# Reshaping a nanobody against a DUF4325 protein

The target, a DUF4325 domain-containing protein from Acinetobacter: MIKVFSLPYGDLASRTLAVPFRQMLETAFIEDKSSIIELDLKAVQSISESYADELFGILVKEFGVETVLDRMKIINADDYVLESIASVIDRRATNFC

The starting nanobody, numbered sequentially: QGQLVESGGGLVQPGGSLRLSCADAGSIGGILSTAWYRQAPGKERELVARIRRDGGKAYADFVKGRFTISRDNAKSTLYLQMNSLKPEDTAMYYCARFSSDRGSLELYWGQGTRVTVSA

Structure prediction before any mutation:
């Protein structure tokens, strides 16, 4: 089963505004462990590292890099946005906690 | 879509050196970053080092100063020079690539190369 979510239009900068989306993704990861989550970023013009960390970095810390990247597919994102997300994921995959 | 093939692992004494290679043959997509991860038995996979598209490098705190990541873009090959190896560096070492593929973020893993540092 594929569940589709979209991030909002524009420049995503506020860590606080990322929290509800992270919680929604957490619920989707827990409700159906076999589902694929497609996250559509076509409306995203830019993403700050703090927003990306709250949304993706904390998911990686909670579920692990393998689970997040196996089950969550980011689509329609600009390369610059993808690079920011990849950087955040790499940081959280470090074993320093 | 492209293969990642690691090589260069083996058995080495403490204080020794190894150079890991990762051949990224057949990659067509836009590469965003490449990295080395490792996984010791019973532990989670952890980042060792990464190099971004712009050449920026980052290292995990436990390996800083001993390991050097590098990339040869002409050969599509990622390297990890590992010096001053310790028994706690014993693990399976994996190459990873973040790339865009048809507008989506994809993470690709190699099969791994084993590094054993025997006291």
């Amino acid at each position: 089963m594929i569940k589709v979510f979209s991030l909002p239009y524009g420049d995503l900068a506020s860590r606080t505004l990322a929290v509800p989306f992270r919680q929604m993704l957490e619920t989707a990861f827990i409700e159906d462990k076999s589902s694929i989550i497609e996250l559509d970023l076509k409306a995203v013009q830019s993403i700050s590292e703090s927003y990306a960390d709250e949304l993706f970095g904390i998911l990686v810390k909670e579920f692990g890099v393998e689970t997040v990247l196996d089950r969550m597919k980011i689509i329609n994102a600009d390369d610059y946005v993808l690079e920011s997300i990849a950087s955040v994921i790499d940081r959280r995959a470090t074993n320093f906690c | 879509q492209g293969q990642l093939v690691e090589s260069g692992g083996g058995l080495v004494q403490p204080g020794g050196s190894l150079r890991l290679s990762c051949a990224d043959a057949g990659s067509i997509g836009g590469i965003l970053s490449t990295a080395w991860y490792r996984q010791a038995p019973g532990k989670e996979r952890e980042l060792v080092a990464r190099i971004r598209r712009d050449g920026g490098k980052a290292y995990a705190d436990f390996v800083k100063g001993r390991f050097t990541i590098s990339r040869d873009n002409a050969k599509s090959t990622l390297y990890l020079q590992m010096n001053s190896l310790k028994p706690e560096d014993t693990a399976m070492y994996y190459c990873a690539r973040f790339s865009s593929d048809r507008g989506s973020l994809e993470l690709y893993w190699g099969q791994g190369t084993r590094v054993t540092v025997s006291a």

All structures and binding effects here are predicted by computation, not measured.

## CDR2 and CDR3 against the helices

Would the R50H+S100Y variant be a stronger or a weaker candidate for binding? Weaker, the prediction says. The binder's R50, in CDR2, starts with a salt bridge to target D90, while its S100, in CDR3, only grazes target D79 and L82. The variant cannot be placed reliably. A shorter, mostly neutral histidine probably gives up the bridge, though the tyrosine may share the blame. The starting design remains the incumbent, our best so far.

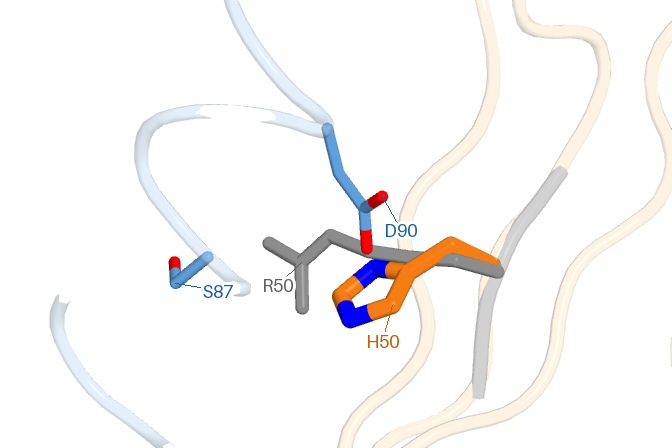
R50H laid onto the earlier pose near target S87 and D90, with the old side chain gray, the new one orange and target residues blue. In every panel, a dashed line is a polar contact in that particular model; the text goes by what most predictions agree on, which may be fewer bonds.

Would F98M be a step backward? No, a predicted step forward, and it becomes the incumbent. In CDR3, F98 rests against target L69, A86, I89 and D90, and methionine keeps A86 and I89. Binder S33 gains a hydrogen bond to target D90 and binder L32 reaches target A86, although framework residues Y37 and L47 lose hydrogen bonds. A flexible, nonpolar chain may let CDR1 settle closer than the ring allows.

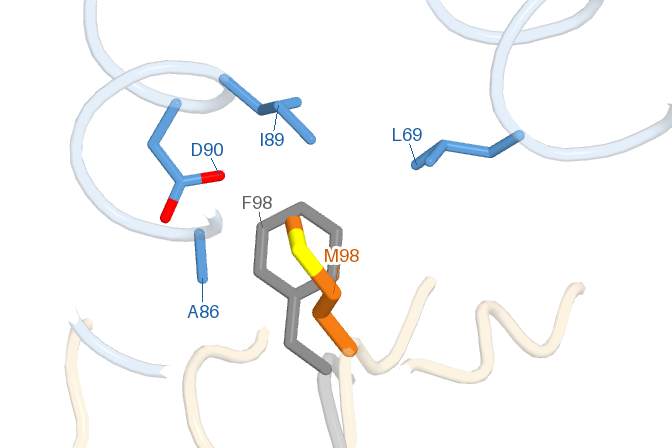
F98M with target L69, A86, I89 and D90.

True or false: M98L+S104N would boost affinity. False; predicted affinity falls sharply. Binder M98 lies against target A86 and I89, while binder S104 skims target I74, I75 and L82. Branched leucine may fit less easily than methionine, but with two swaps and no trustworthy pose, the cause stays open.

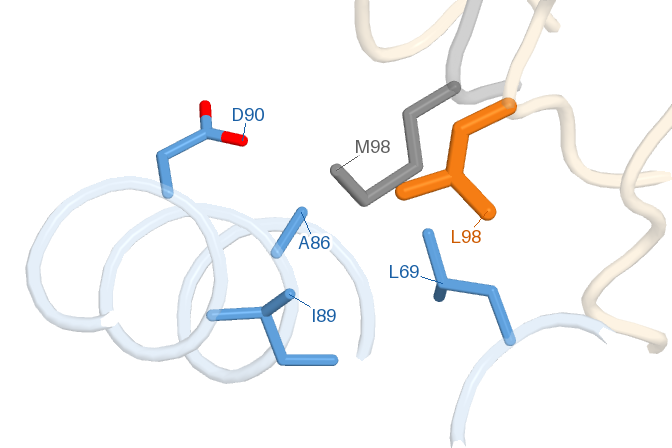
M98L with target L69, A86, I89 and D90.

Would R52G+L107A make a stronger or a weaker candidate? Much stronger, as modelled, so both swaps join F98M in the incumbent. R52 in CDR2 only brushes target D90, and glycine makes no lasting contact. In CDR3, alanine touches target L69 as leucine does. Binder Y37 recovers its hydrogen bond to target D90 and meets target A93, and binder K43 reaches target N95, while binder L47 loses some packing. Trimming bulk may seat the framework better, but neither swap can take sole credit.

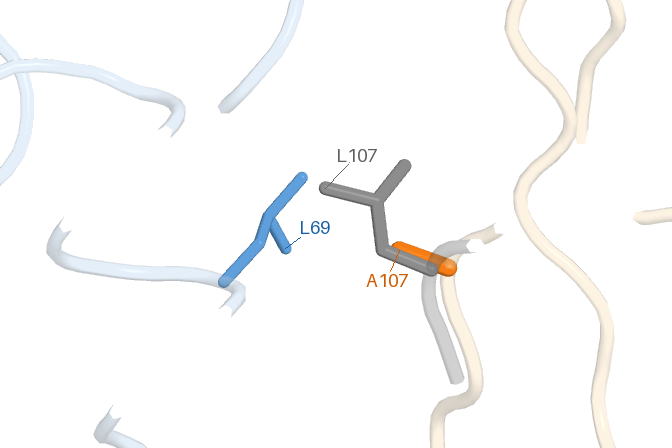
L107A with target L69.

## CDR1, CDR2 and the acidic helix

Would S33I set this binder back? Yes, computed binding worsens greatly. In CDR1, S33 hydrogen-bonds to target D90, whereas isoleucine merely presses against target A86 and D90. Covering a carboxylate while removing its polar partner is probably costly.

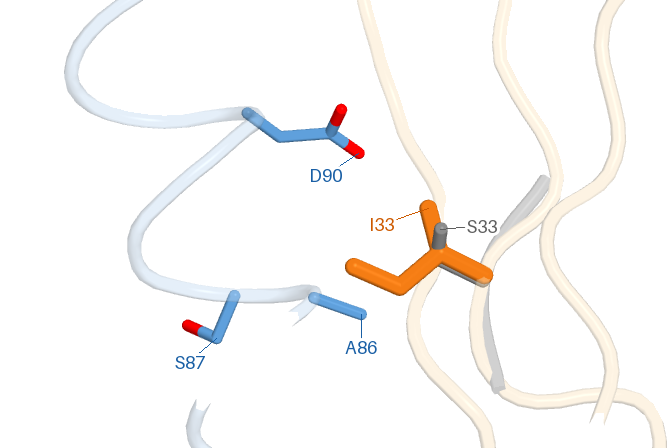
S33I with target A86, S87 and D90.

True or false: S33H+S104M would raise affinity. False; it is predicted to drop steeply. Histidine keeps the hydrogen bond to target D90 and adds packing on A86, while methionine turns a glancing contact with target I75 into a closer one. Elsewhere, binder K43 leaves target N95 and binder R50 leaves target S87. Crowding is possible, but the contacts do not clearly explain so large a loss.

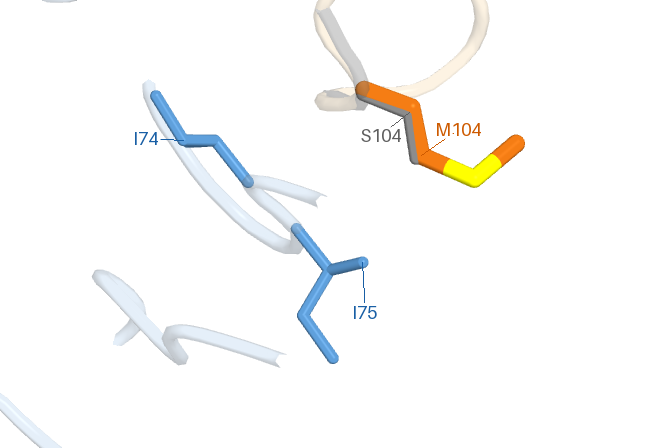
S104M with target I74 and I75.

Would L32F+R50Q bind more strongly or more weakly? Far more weakly, by prediction. Phenylalanine touches the same target residues as leucine: L82, E83 and A86. Glutamine stays beside target D90 but loses the salt bridge and the contact with target S87. The missing charge is a likely cause, though this round cannot separate it from the larger ring.

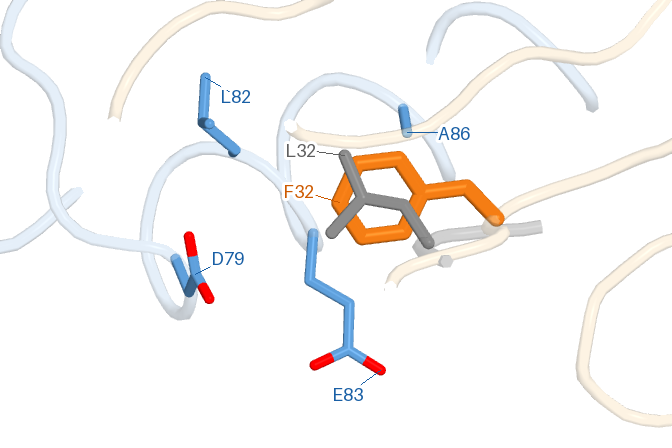
L32F with target D79, L82, E83 and A86.

Would R53H be a step backward? No, in the prediction it is more like standing still. In CDR2, R53 forms a salt bridge with target D79 and leans on E83. Histidine trades that bridge for a hydrogen bond to target E83, which may compensate. The incumbent keeps R53.

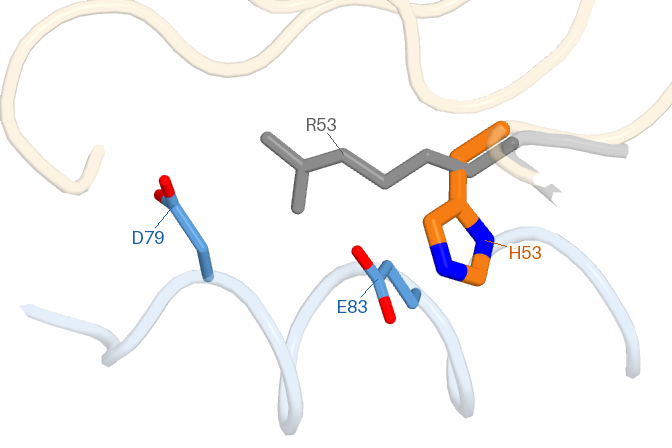
R53H with target D79 and E83.

True or false: R50E+R53Y would improve affinity. False; modelled affinity goes far down. Glutamate puts a negative charge beside target D90, where arginine offers a positive one. Tyrosine keeps contact with target E83 but drops the bridge to D79. Since R53H loses that bridge harmlessly, repulsion at binder position 50 is the likelier culprit.

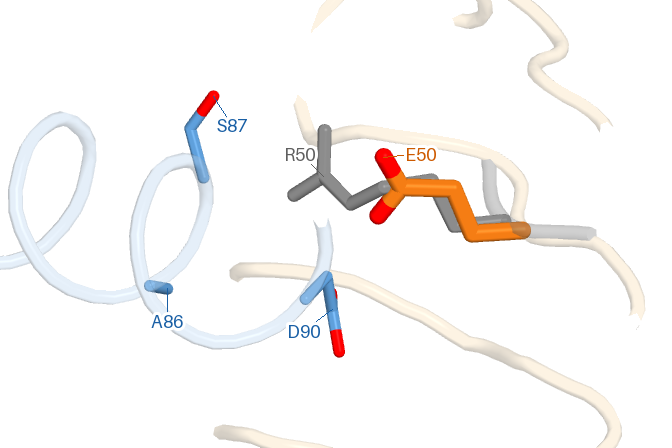
R50E with target A86, S87 and D90.

## Where CDR1 and CDR3 meet the target

Would L32Y+G103I be a stronger or a weaker candidate? Much weaker, the computation suggests, with no dependable pose. Binder L32 normally sits against target L82, E83 and A86, and binder G103 makes backbone hydrogen bonds with target N76 and A77. Tyrosine may crowd the helix, or isoleucine may resist a backbone shape that glycine adopts easily.

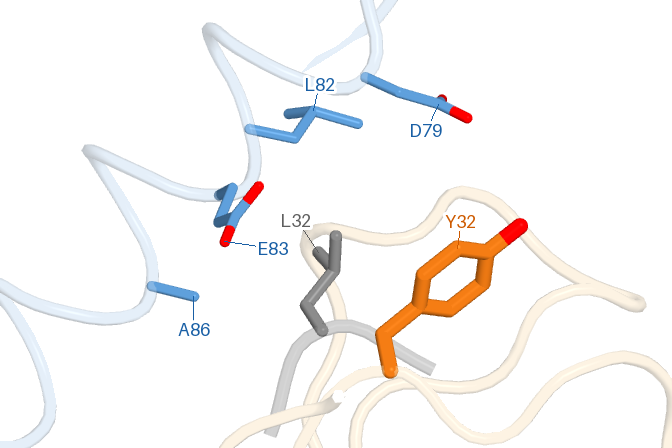
L32Y laid onto the earlier pose near target D79, L82, E83 and A86.

Would L32W alone be a step backward? Yes, a large one in predicted binding. Tryptophan keeps target E83 and A86 but exchanges L82 for S87. The binder shifts, and its Y37 loses target D90 and A93. The ring seems too big for leucine's place.

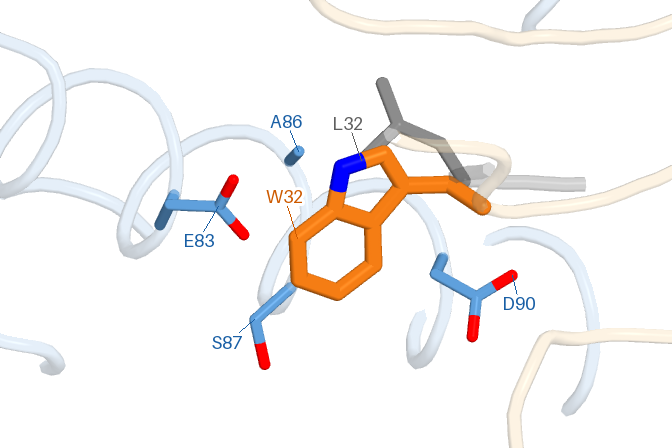
L32W near target E83, A86, S87 and D90, with the old binder laid onto the new pose.

True or false: G103A+S104V would boost affinity. False; expected affinity is much lower. Alanine preserves the backbone bonds to target N76 and A77 and adds packing there, and valine settles on target I75. Binder K43 loses target N95, which hardly explains the result. Strain in the loop is one possibility.

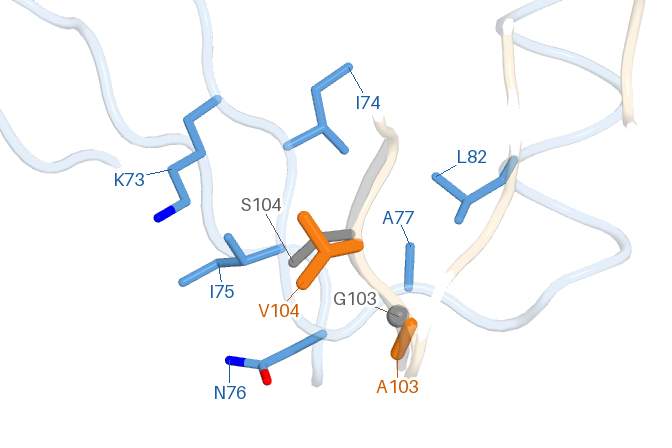
G103A+S104V with target K73, I74, I75, N76, A77 and L82.

Would M98W give a stronger or a weaker binder? A far weaker one, as computed. In the incumbent, M98 contacts target L69 as well as A86 and I89. Tryptophan keeps these and hydrogen-bonds to target D90, but binder S33 loses its own bond to D90 and binder L32 leaves target A86. Those are the gains that came with F98M, suggesting that a ring here displaces CDR1.

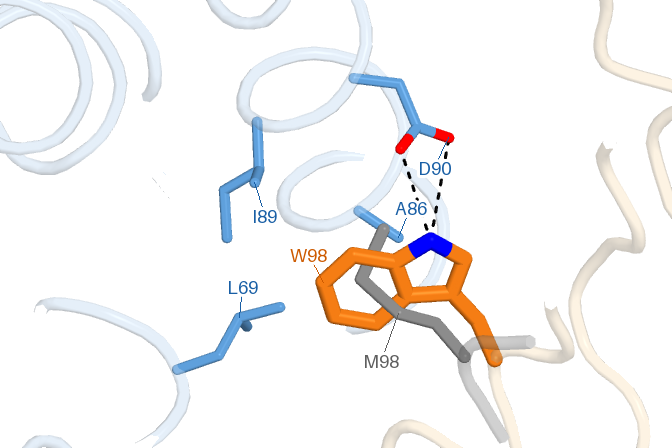
M98W with target L69, A86, I89 and D90.

Would A107Y move the binder backward? Yes, modelled binding suffers badly. Tyrosine, like alanine, touches target L69, but the pose changes. Binder Y37 loses target D90 and A93, and binder K43 loses target N95. This reverses the gains of the R52G+L107A round and suggests that there is little spare room here.

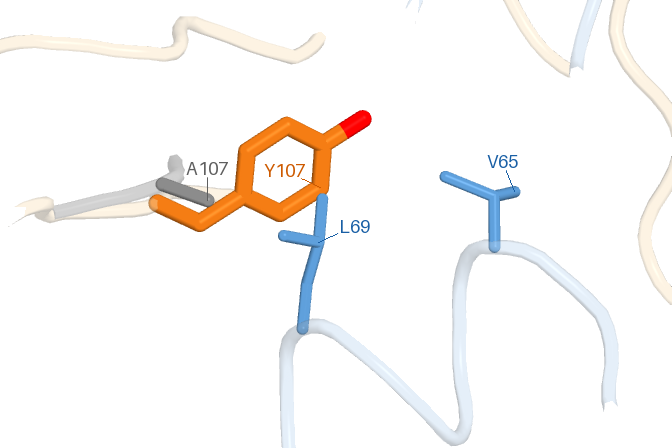
A107Y with target V65 and L69.

True or false: L32I would increase affinity. False; predicted affinity falls a long way. Isoleucine keeps target L82 and E83 but misses A86, and the binder's neighbouring S33 loses its bond to target D90. The side chains are isomers, so branching next to the backbone is the probable problem.

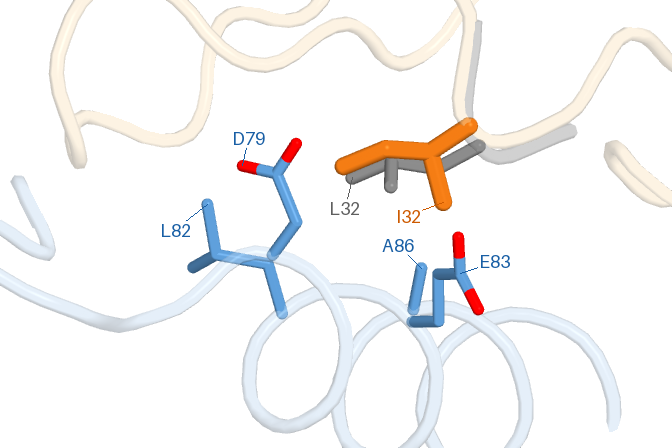
L32I with target D79, L82, E83 and A86.

Would S100L+S104T be a stronger or a weaker candidate? Far weaker, according to the prediction. The incumbent's S100 hydrogen-bonds to target D79, and its S104 lightly touches target I74, I75 and L82. No reliable pose emerges for the variant. Leucine's side chain cannot make that hydrogen bond, which may matter, but threonine could also contribute.

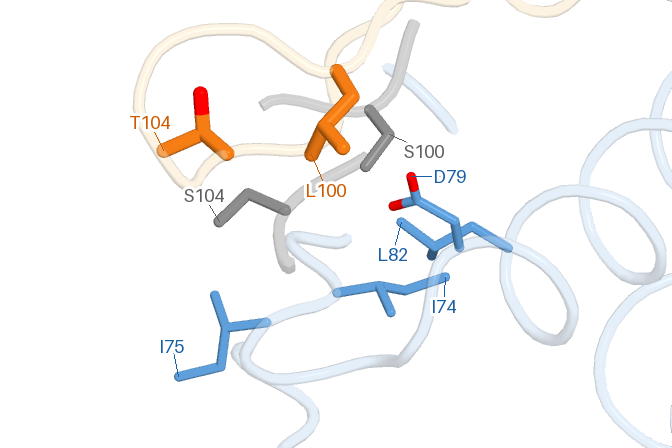
S100L+S104T laid onto the earlier pose near target I74, I75, D79 and L82.

## The whole interface

The best design carries R52G+F98M+L107A and is predicted to bind far better than the start: QGQLVESGGGLVQPGGSLRLSCADAGSIGGILSTAWYRQAPGKERELVARIGRDGGKAYADFVKGRFTISRDNAKSTLYLQMNSLKPEDTAMYYCARMSSDRGSLEAYWGQGTRVTVSA

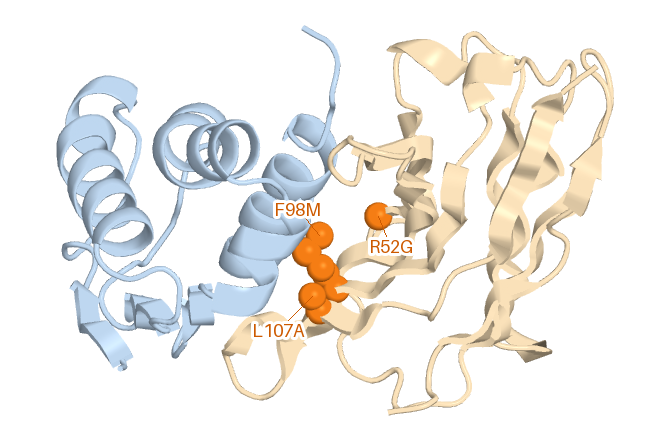
The final complex, with the target pale blue, the binder pale orange and the side chains changed from the start as orange spheres.

The predictions favor a binder that surrounds target D90 with polar partners: a positive R50, a small S33 and the hydroxyl of Y37. Binder S100 and R53 meet target D79, although histidine serves about equally at 53. The binder's framework adds a salt bridge from R45 to target E66 and contacts along the target's A93 to N95 loop.

For nonpolar contacts, they favor fit over bulk: leucine at binder position 32, flexible methionine at 98 and small alanine at 107, alongside glycine at 52. Binder G103 and L105 pair with the target's backbone at I74, N76 and A77. G103 and S104 look best left alone, though both are only ever changed in double swaps.

The changes to avoid, on these predictions, are removing or reversing the charge at binder position 50, putting a nonpolar side chain at 33, placing isoleucine at 32, and adding aromatic rings at 32, 98 or 107.